Target, a RiboL-PSP-HEPN domain-containing protein from Bacteroidota: MSDIIDRIYTNNSDLIKYLDDAKEPSYRIEAELNFKKGLLLSIASLFENKITILLTNFITKKTNSNDLVISFFNNKAIKRQYHTLFSWDSANANSFFGLFGNNFKNKMKERVRTEEKLDRAIKSFLELGNLRNQLVHKNFAEFSIDKTAKEIYDKFYEAKYFISELRSELENG

Starting minibinder, 66 residues: MRKIVEIARENLRLILKLFRNGPDDSGDDDRDVVEEAVKEYAEFLYIIEILERREERRERRRRRRR

Here is the predicted structure of the unmutated complex.
């Protein structure tokens, strides 16, 4: 799944190089604008899928595959709920952590306070989601992303660490 | 040159693959955004095809002048 984002980014670099070599600066600018939107939407879709699977696996393992609990959890907390799980305009994921109780929330707040890499990962994850929400809810054609494609791609790799650590915490908790 | 159009088409397929991960049909605003993204990318593909044909014509003319 992350290989798809890498391939999309690499293919864009090849397209930009082609337009540079063809001396088409206007088309190059247009291509970069279109690519940023496609890259951002692709990253957001990937993260939604990963978080959804992570949560489904969590409840499946913790309930020993109890179908009634899993079905209720999926129908009430996962299906069509992903975008409500986070405060996308926040600098932290505390409201998300609070869904698992105050003990978990406080644990994660302390981890974020002492681990710079985790703090950056959460901020990058939320920034990408916030940008995606702006793109979706504003005029798509008129919305200008204030970040370069490389900045979006770098934030993607920072944000992956949050996904990995969340998976680990839920498995061990 | 043929390679560059294929690269652009691959990107569209990869973007669409990520959206096919089993989203529910019902009332999804993401469909409208995906449709807009596909339209913009299709217009870009058309531009790339035009540039590729122009380069092919230039190559044929260079060969004929020898």

The site was a largely helical surface of the target, with hydrophobic residues such as I4, L15, Y18, L41 and F140 among polar and charged ones. The binder met it with two helices and their connecting loop. All structures and binding effects here were computed, and none were measured. Each mutant was compared with the parent sequence, meaning the best design up to that point.

## Mutant 1: A37->M

A37->M was worth a look, because it improved predicted binding. In binder helix 2, both alanine and methionine rested against target F140, but the longer, flexible side chain probably covered the aromatic ring better. Binder I15 also gained contact with target G38. The mutation was carried forward.

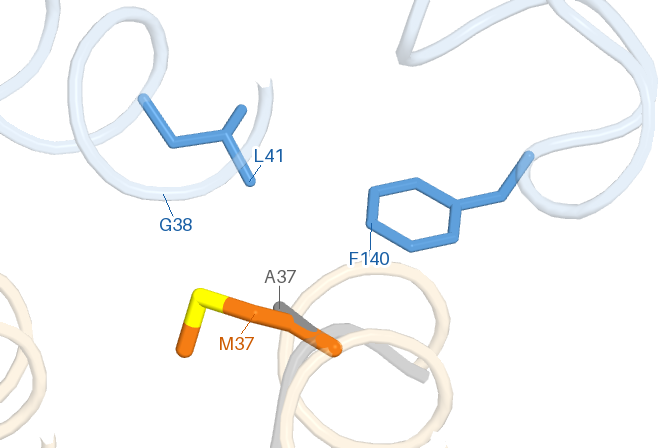
A37->M with target G38, L41 and F140; close-ups show the old side chain in gray, the new one in orange and target residues in blue. Throughout, dashed lines are the polar contacts of just the one model drawn; the text goes by what most predictions agree on, which may be fewer bonds.

## Mutant 2: L51->S, E52->V

In the presence of L51->S and E52->V, predicted binding appeared diminished. Binder L51, in helix 2, had lain against target Y18, E24 and Y27, which serine only grazed. V52 gained side-chain contact and a backbone hydrogen bond with target Y18. Losing leucine's hydrophobic bulk may have outweighed that gain, though neither mutation was tested alone. The parent sequence stayed.

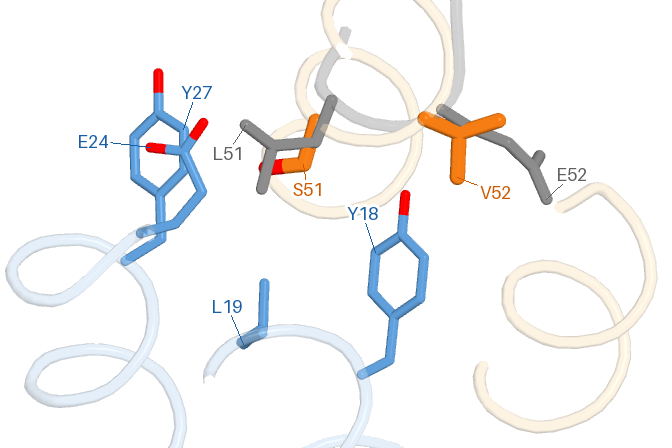
L51->S and E52->V with target Y18, L19, E24 and Y27.

## Mutant 3: R2->L, I4->H, I15->T

With R2->L, I4->H and I15->T, the modelled complex seemed more tightly bound. Binder position 2 lost a faint contact with target N11. In helix 1, H4 kept isoleucine's contacts with target L15 and Y18, while T15 drew back from target I8 and G38. Elsewhere, binder N11 gained a hydrogen bond to target N12, and binder I48 settled against target Y18 and L19. The benefit may have been indirect, and no single mutation could be credited. All three were kept.

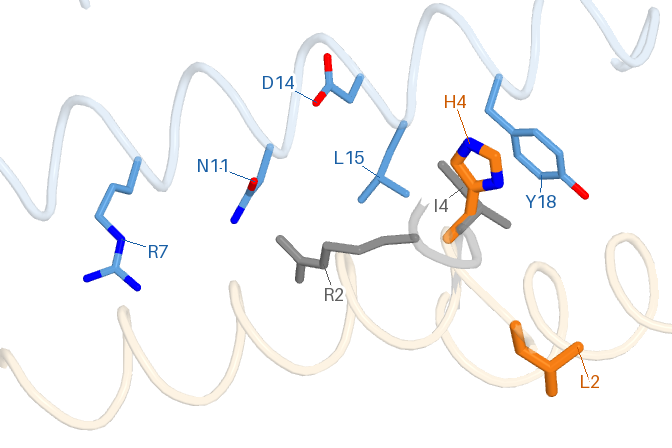
I4->H and R2->L with target R7, N11, D14, L15 and Y18.

## Mutant 4: K17->R, E52->I

The predicted effect of K17->R and E52->I on binding was detrimental. Binder position 17, in helix 1, only brushed target I4 either way. I52 leaned on target Y18 but lacked the backbone hydrogen bond made by E52. Binder I48 lost target Y18, binder V33 lost target F140, and the salt bridge from binder E40 to target K37 broke, suggesting a wider shift along helix 2. Neither mutation was kept.

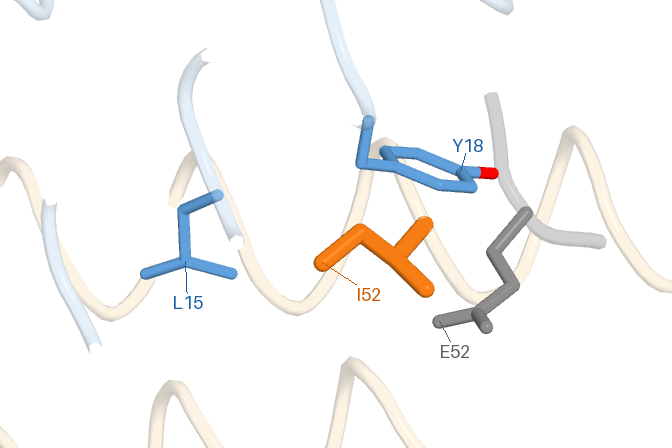
E52->I with target L15 and Y18.

## Mutant 5: A8->R, N11->D, L51->R

A8->R, N11->D and L51->R were worth a look, because together they severely impaired predicted binding. The mutant could not be placed reliably on the target. In the parent sequence, binder A8 sat against target L15, binder L51 lay on target Y18 and Y27, and binder N11 hydrogen-bonded to target N11, N12 and the I8 backbone. Arginines could have put bulk and charge on hydrophobic surfaces, and aspartate lacks asparagine's hydrogen-bond donor. Any of these might have been responsible, and all were discarded.

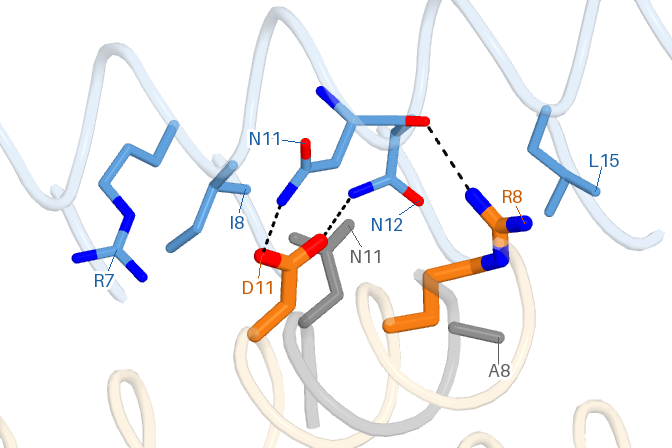
N11->D and A8->R with target R7, I8, N11, N12 and L15.

## Mutant 6: N11->F, L18->W, E40->I

In the presence of N11->F, L18->W and E40->I, predicted binding appeared greatly diminished, and no trustworthy binding arrangement emerged. Phenylalanine could not supply the side-chain hydrogen bonds of binder N11. Tryptophan may have been too large where binder L18 had fitted against target I4, S42 and L46, and isoleucine could not replace the salt bridge from binder E40 to target K37. These possible causes could not be separated, and the parent sequence stayed.

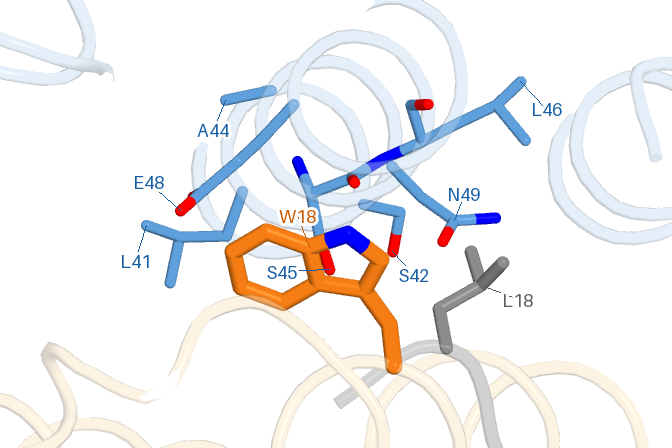
L18->W, with the mutant laid onto the earlier design's pose, beside target L41, S42, S45 and L46.

## Mutant 7: F19->V

With F19->V, the modelled complex seemed more tightly bound. In binder helix 1, phenylalanine had touched target L41 and S45, whereas valine touched only L41. Hydrogen bonds from binder E10 to target N11 and from the binder L18 backbone to target S45 also disappeared. The contacts did not explain the improvement, although a smaller side chain may have let the helix seat more comfortably. V19 joined the parent sequence.

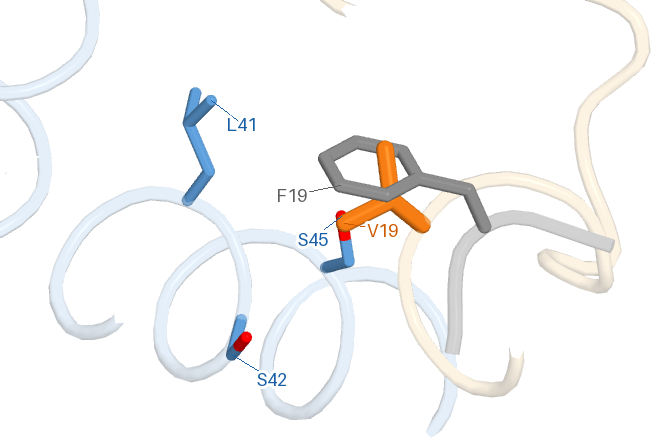
F19->V with target L41, S42 and S45.

## Mutant 8: I7->Q

The predicted effect of I7->Q on binding was detrimental. In binder helix 1, glutamine kept isoleucine's contacts with target N11 and L15 and added a hydrogen bond to target D14. Other hydrogen bonds formed too, but binder A8 lost target L15, binder I48 lost target Y18, and binder R54 lost its salt bridge to target E24. The new polar bonds apparently did not repay those losses, and I7 was retained.

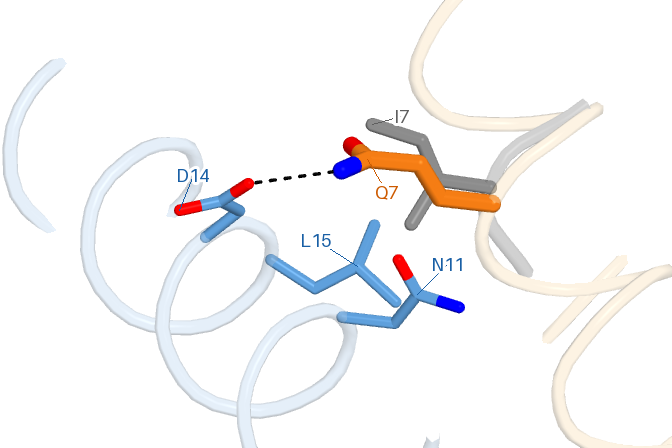
I7->Q with target N11, D14 and L15.

## Mutant 9: V19->T, E55->D

V19->T and E55->D were worth a look, because they left predicted binding about the same. Binder T19, shaped much like valine, still met target L41. In binder helix 2, D55 preserved glutamate's contact and hydrogen bond with target Y18. Such conservative replacements seemed to be tolerated, but neither was adopted.

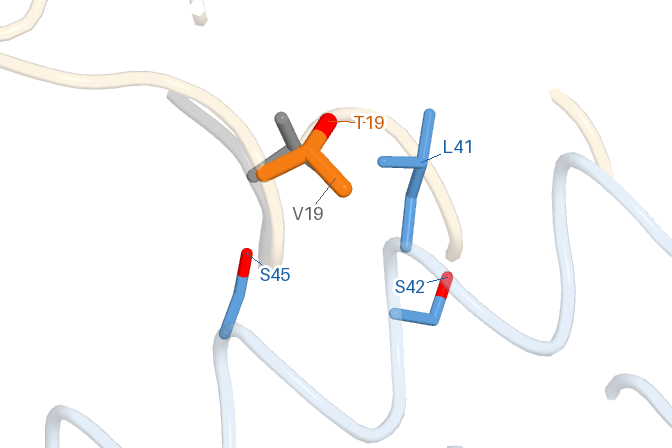
V19->T with target L41, S42 and S45.

## Mutant 10: I47->W

In the presence of I47->W, predicted binding appeared unaffected. Both side chains lay against target Y27 from binder helix 2. The large ring found no additional partner, suggesting that this position had room for bulk without rewarding it. The parent sequence kept I47.

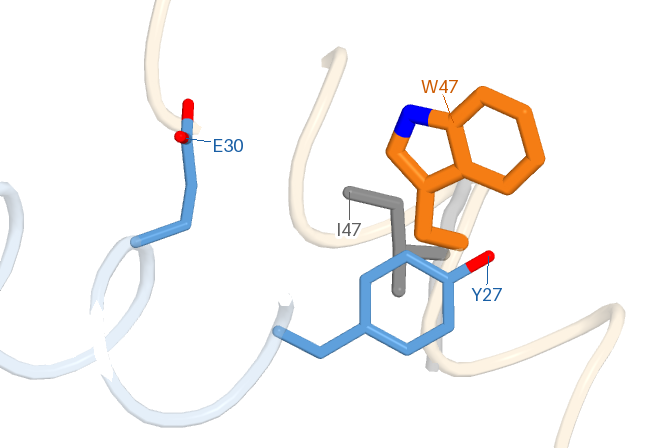
I47->W with target Y27 and E30.

## Mutant 11: L18->V, E40->A

With L18->V and E40->A, the modelled complex seemed more tightly bound. Binder V18 kept target I4 and S42 but let go of I5. Binder A40 touched target N34, giving up glutamate's contact with target F140 and salt bridge to target K37. Binder Y41 now reached target N34 and F35, and binder V33 reached target L135, although binder H4 and N11 lost some contacts. The smaller side chains may together have let helix 2 settle closer. Both were carried forward.

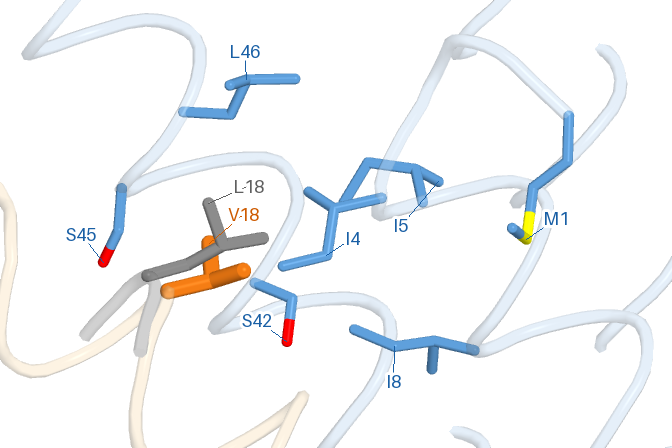
L18->V with target I4, I5, I8, S42, S45 and L46.

## Mutant 12: N11->L

The predicted effect of N11->L on binding was detrimental. Leucine in binder helix 1 touched target I8, N11, N12 and F35, a broader patch than asparagine had, but lost the hydrogen bond to target N12. Binder T15 also lost target G38. This mutation was tested alone and suggested a need for a neutral polar group here, consistent with the earlier aspartate and phenylalanine mutants. Asparagine stayed.

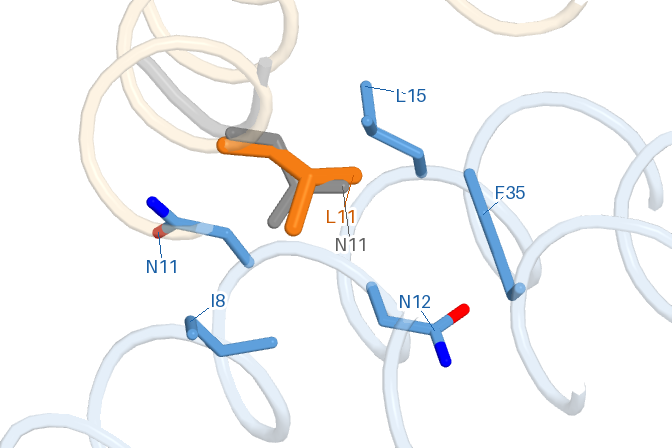
N11->L with target I8, N11, N12, L15 and F35.

## Mutant 13: F44->M, R66->P

F44->M and R66->P were worth a look, because they did not appreciably move predicted binding. Binder F44, in helix 2, had contacted target L15, L19, A31 and F35. Methionine kept A31 and F35 and traded the leucines for E30, while binder I48 picked up target L15, perhaps compensating. Binder position 66 made no lasting target contact either way. Neither mutation was kept.

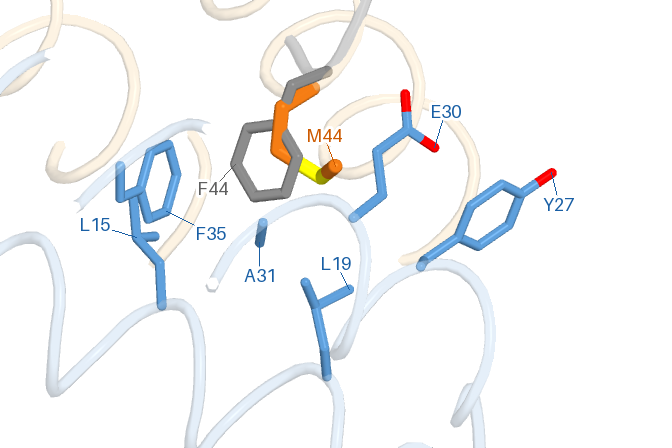
F44->M with target L15, L19, Y27, E30, A31 and F35.

## Mutant 14: G22->A, D32->R, F44->M

In the presence of G22->A, D32->R and F44->M, predicted binding appeared unaffected. In the binder loop, A22 rested on target S45, which glycine had only skimmed. Binder position 32 did not engage the target with either charge, and M44 repeated its earlier exchange of contacts. The added methyl group brought no evident benefit in this combination, and the parent sequence stayed.

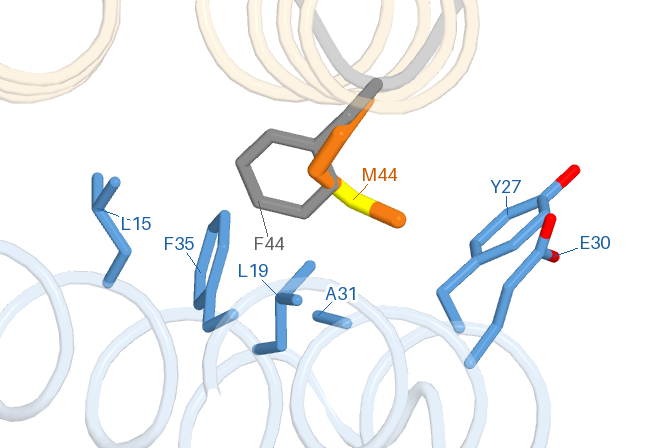
F44->M, from mutant 14, with target L15, L19, Y27, E30, A31 and F35.

## Mutant 15: D30->E, V33->T, F44->M

With D30->E, V33->T and F44->M, the modelled complex seemed about as tightly bound. In the binder loop, E30 exchanged aspartate's contact with target V136 for a salt bridge to target R132. Binder T33 kept target L41, V136 and F140, lost L135, and hydrogen-bonded to the V136 backbone. M44 behaved as before. Gains and losses may have balanced, and none of the mutations was adopted.

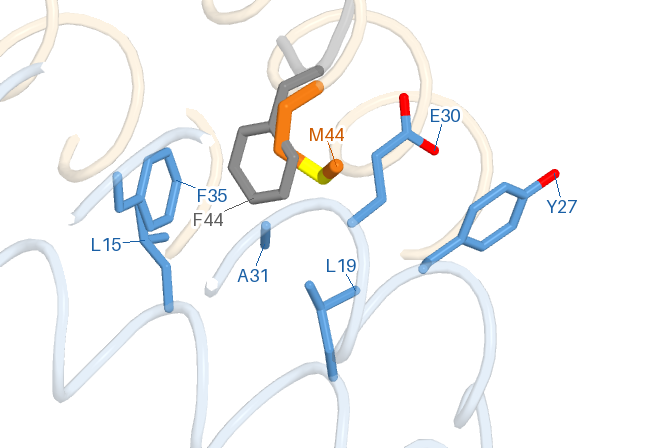
F44->M, from mutant 15, with target L15, L19, Y27, E30, A31 and F35.

## Mutant 16: D29->F, V33->Y

The predicted effect of D29->F and V33->Y on binding was detrimental. Binder D29, in the loop, had formed a salt bridge with target R132, while phenylalanine found no stable partner. Binder Y33 kept target L41 and V136 but lost L135 and F140, perhaps being too large for a spot that had accepted valine and threonine. Either mutation could have caused the decline, and both were dropped.

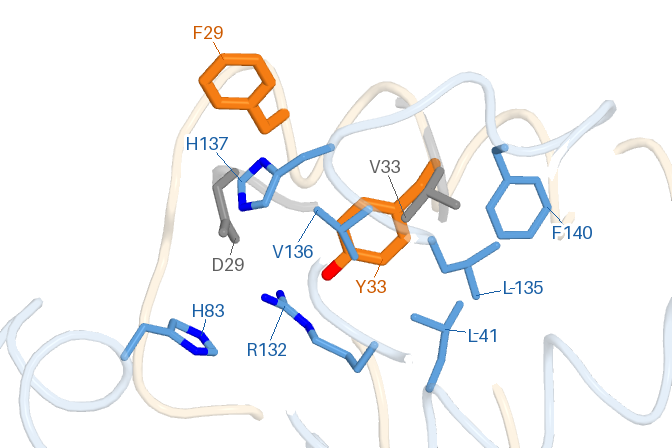
V33->Y and D29->F with target L41, R132, L135, V136 and F140.

## What the predictions favored

The best design overall was mutant 11, carrying R2->L, I4->H, I15->T, L18->V, F19->V, A37->M and E40->A. Its predicted binding was far better than that of the start, and its interface was modelled with confidence.

Final sequence: MLKHVEIARENLRLTLKVVRNGPDDSGDDDRDVVEEMVKAYAEFLYIIEILERREERRERRRRRRR

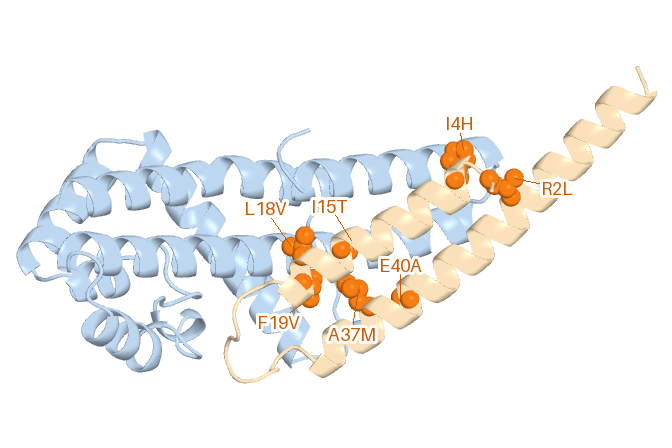
The whole final complex, with the target in pale blue, the binder in pale orange and side chains that differ from the start as orange spheres.

Along binder helix 1, the predictions favored hydrophobic I7 against target L15, asparagine at 11 hydrogen-bonding to target N12, and compact side chains at 18 and 19 beside target I4, S42 and L41. In the binder loop, the best design kept acidic D24 and D29 opposite target R80 and R132.

Along binder helix 2, they favored a small branched residue at 33 and methionine at 37, both near target F140. Alanine at 40 did well alongside V18. Binder F44, I48 and L51 supplied hydrophobic cover for target L15, Y18, L19 and F35, with methionine apparently tolerated at 44.

The clearest changes to avoid, each predicted to weaken binding alone, were glutamine at binder position 7 and leucine at 11. On evidence from combined mutations only, the predictions also disfavored arginine at 8, large aromatics at 18, 29 or 33, polar replacements for L51, and branched hydrophobic residues at 52. Extra contacts or hydrogen bonds did not by themselves ensure better predicted binding.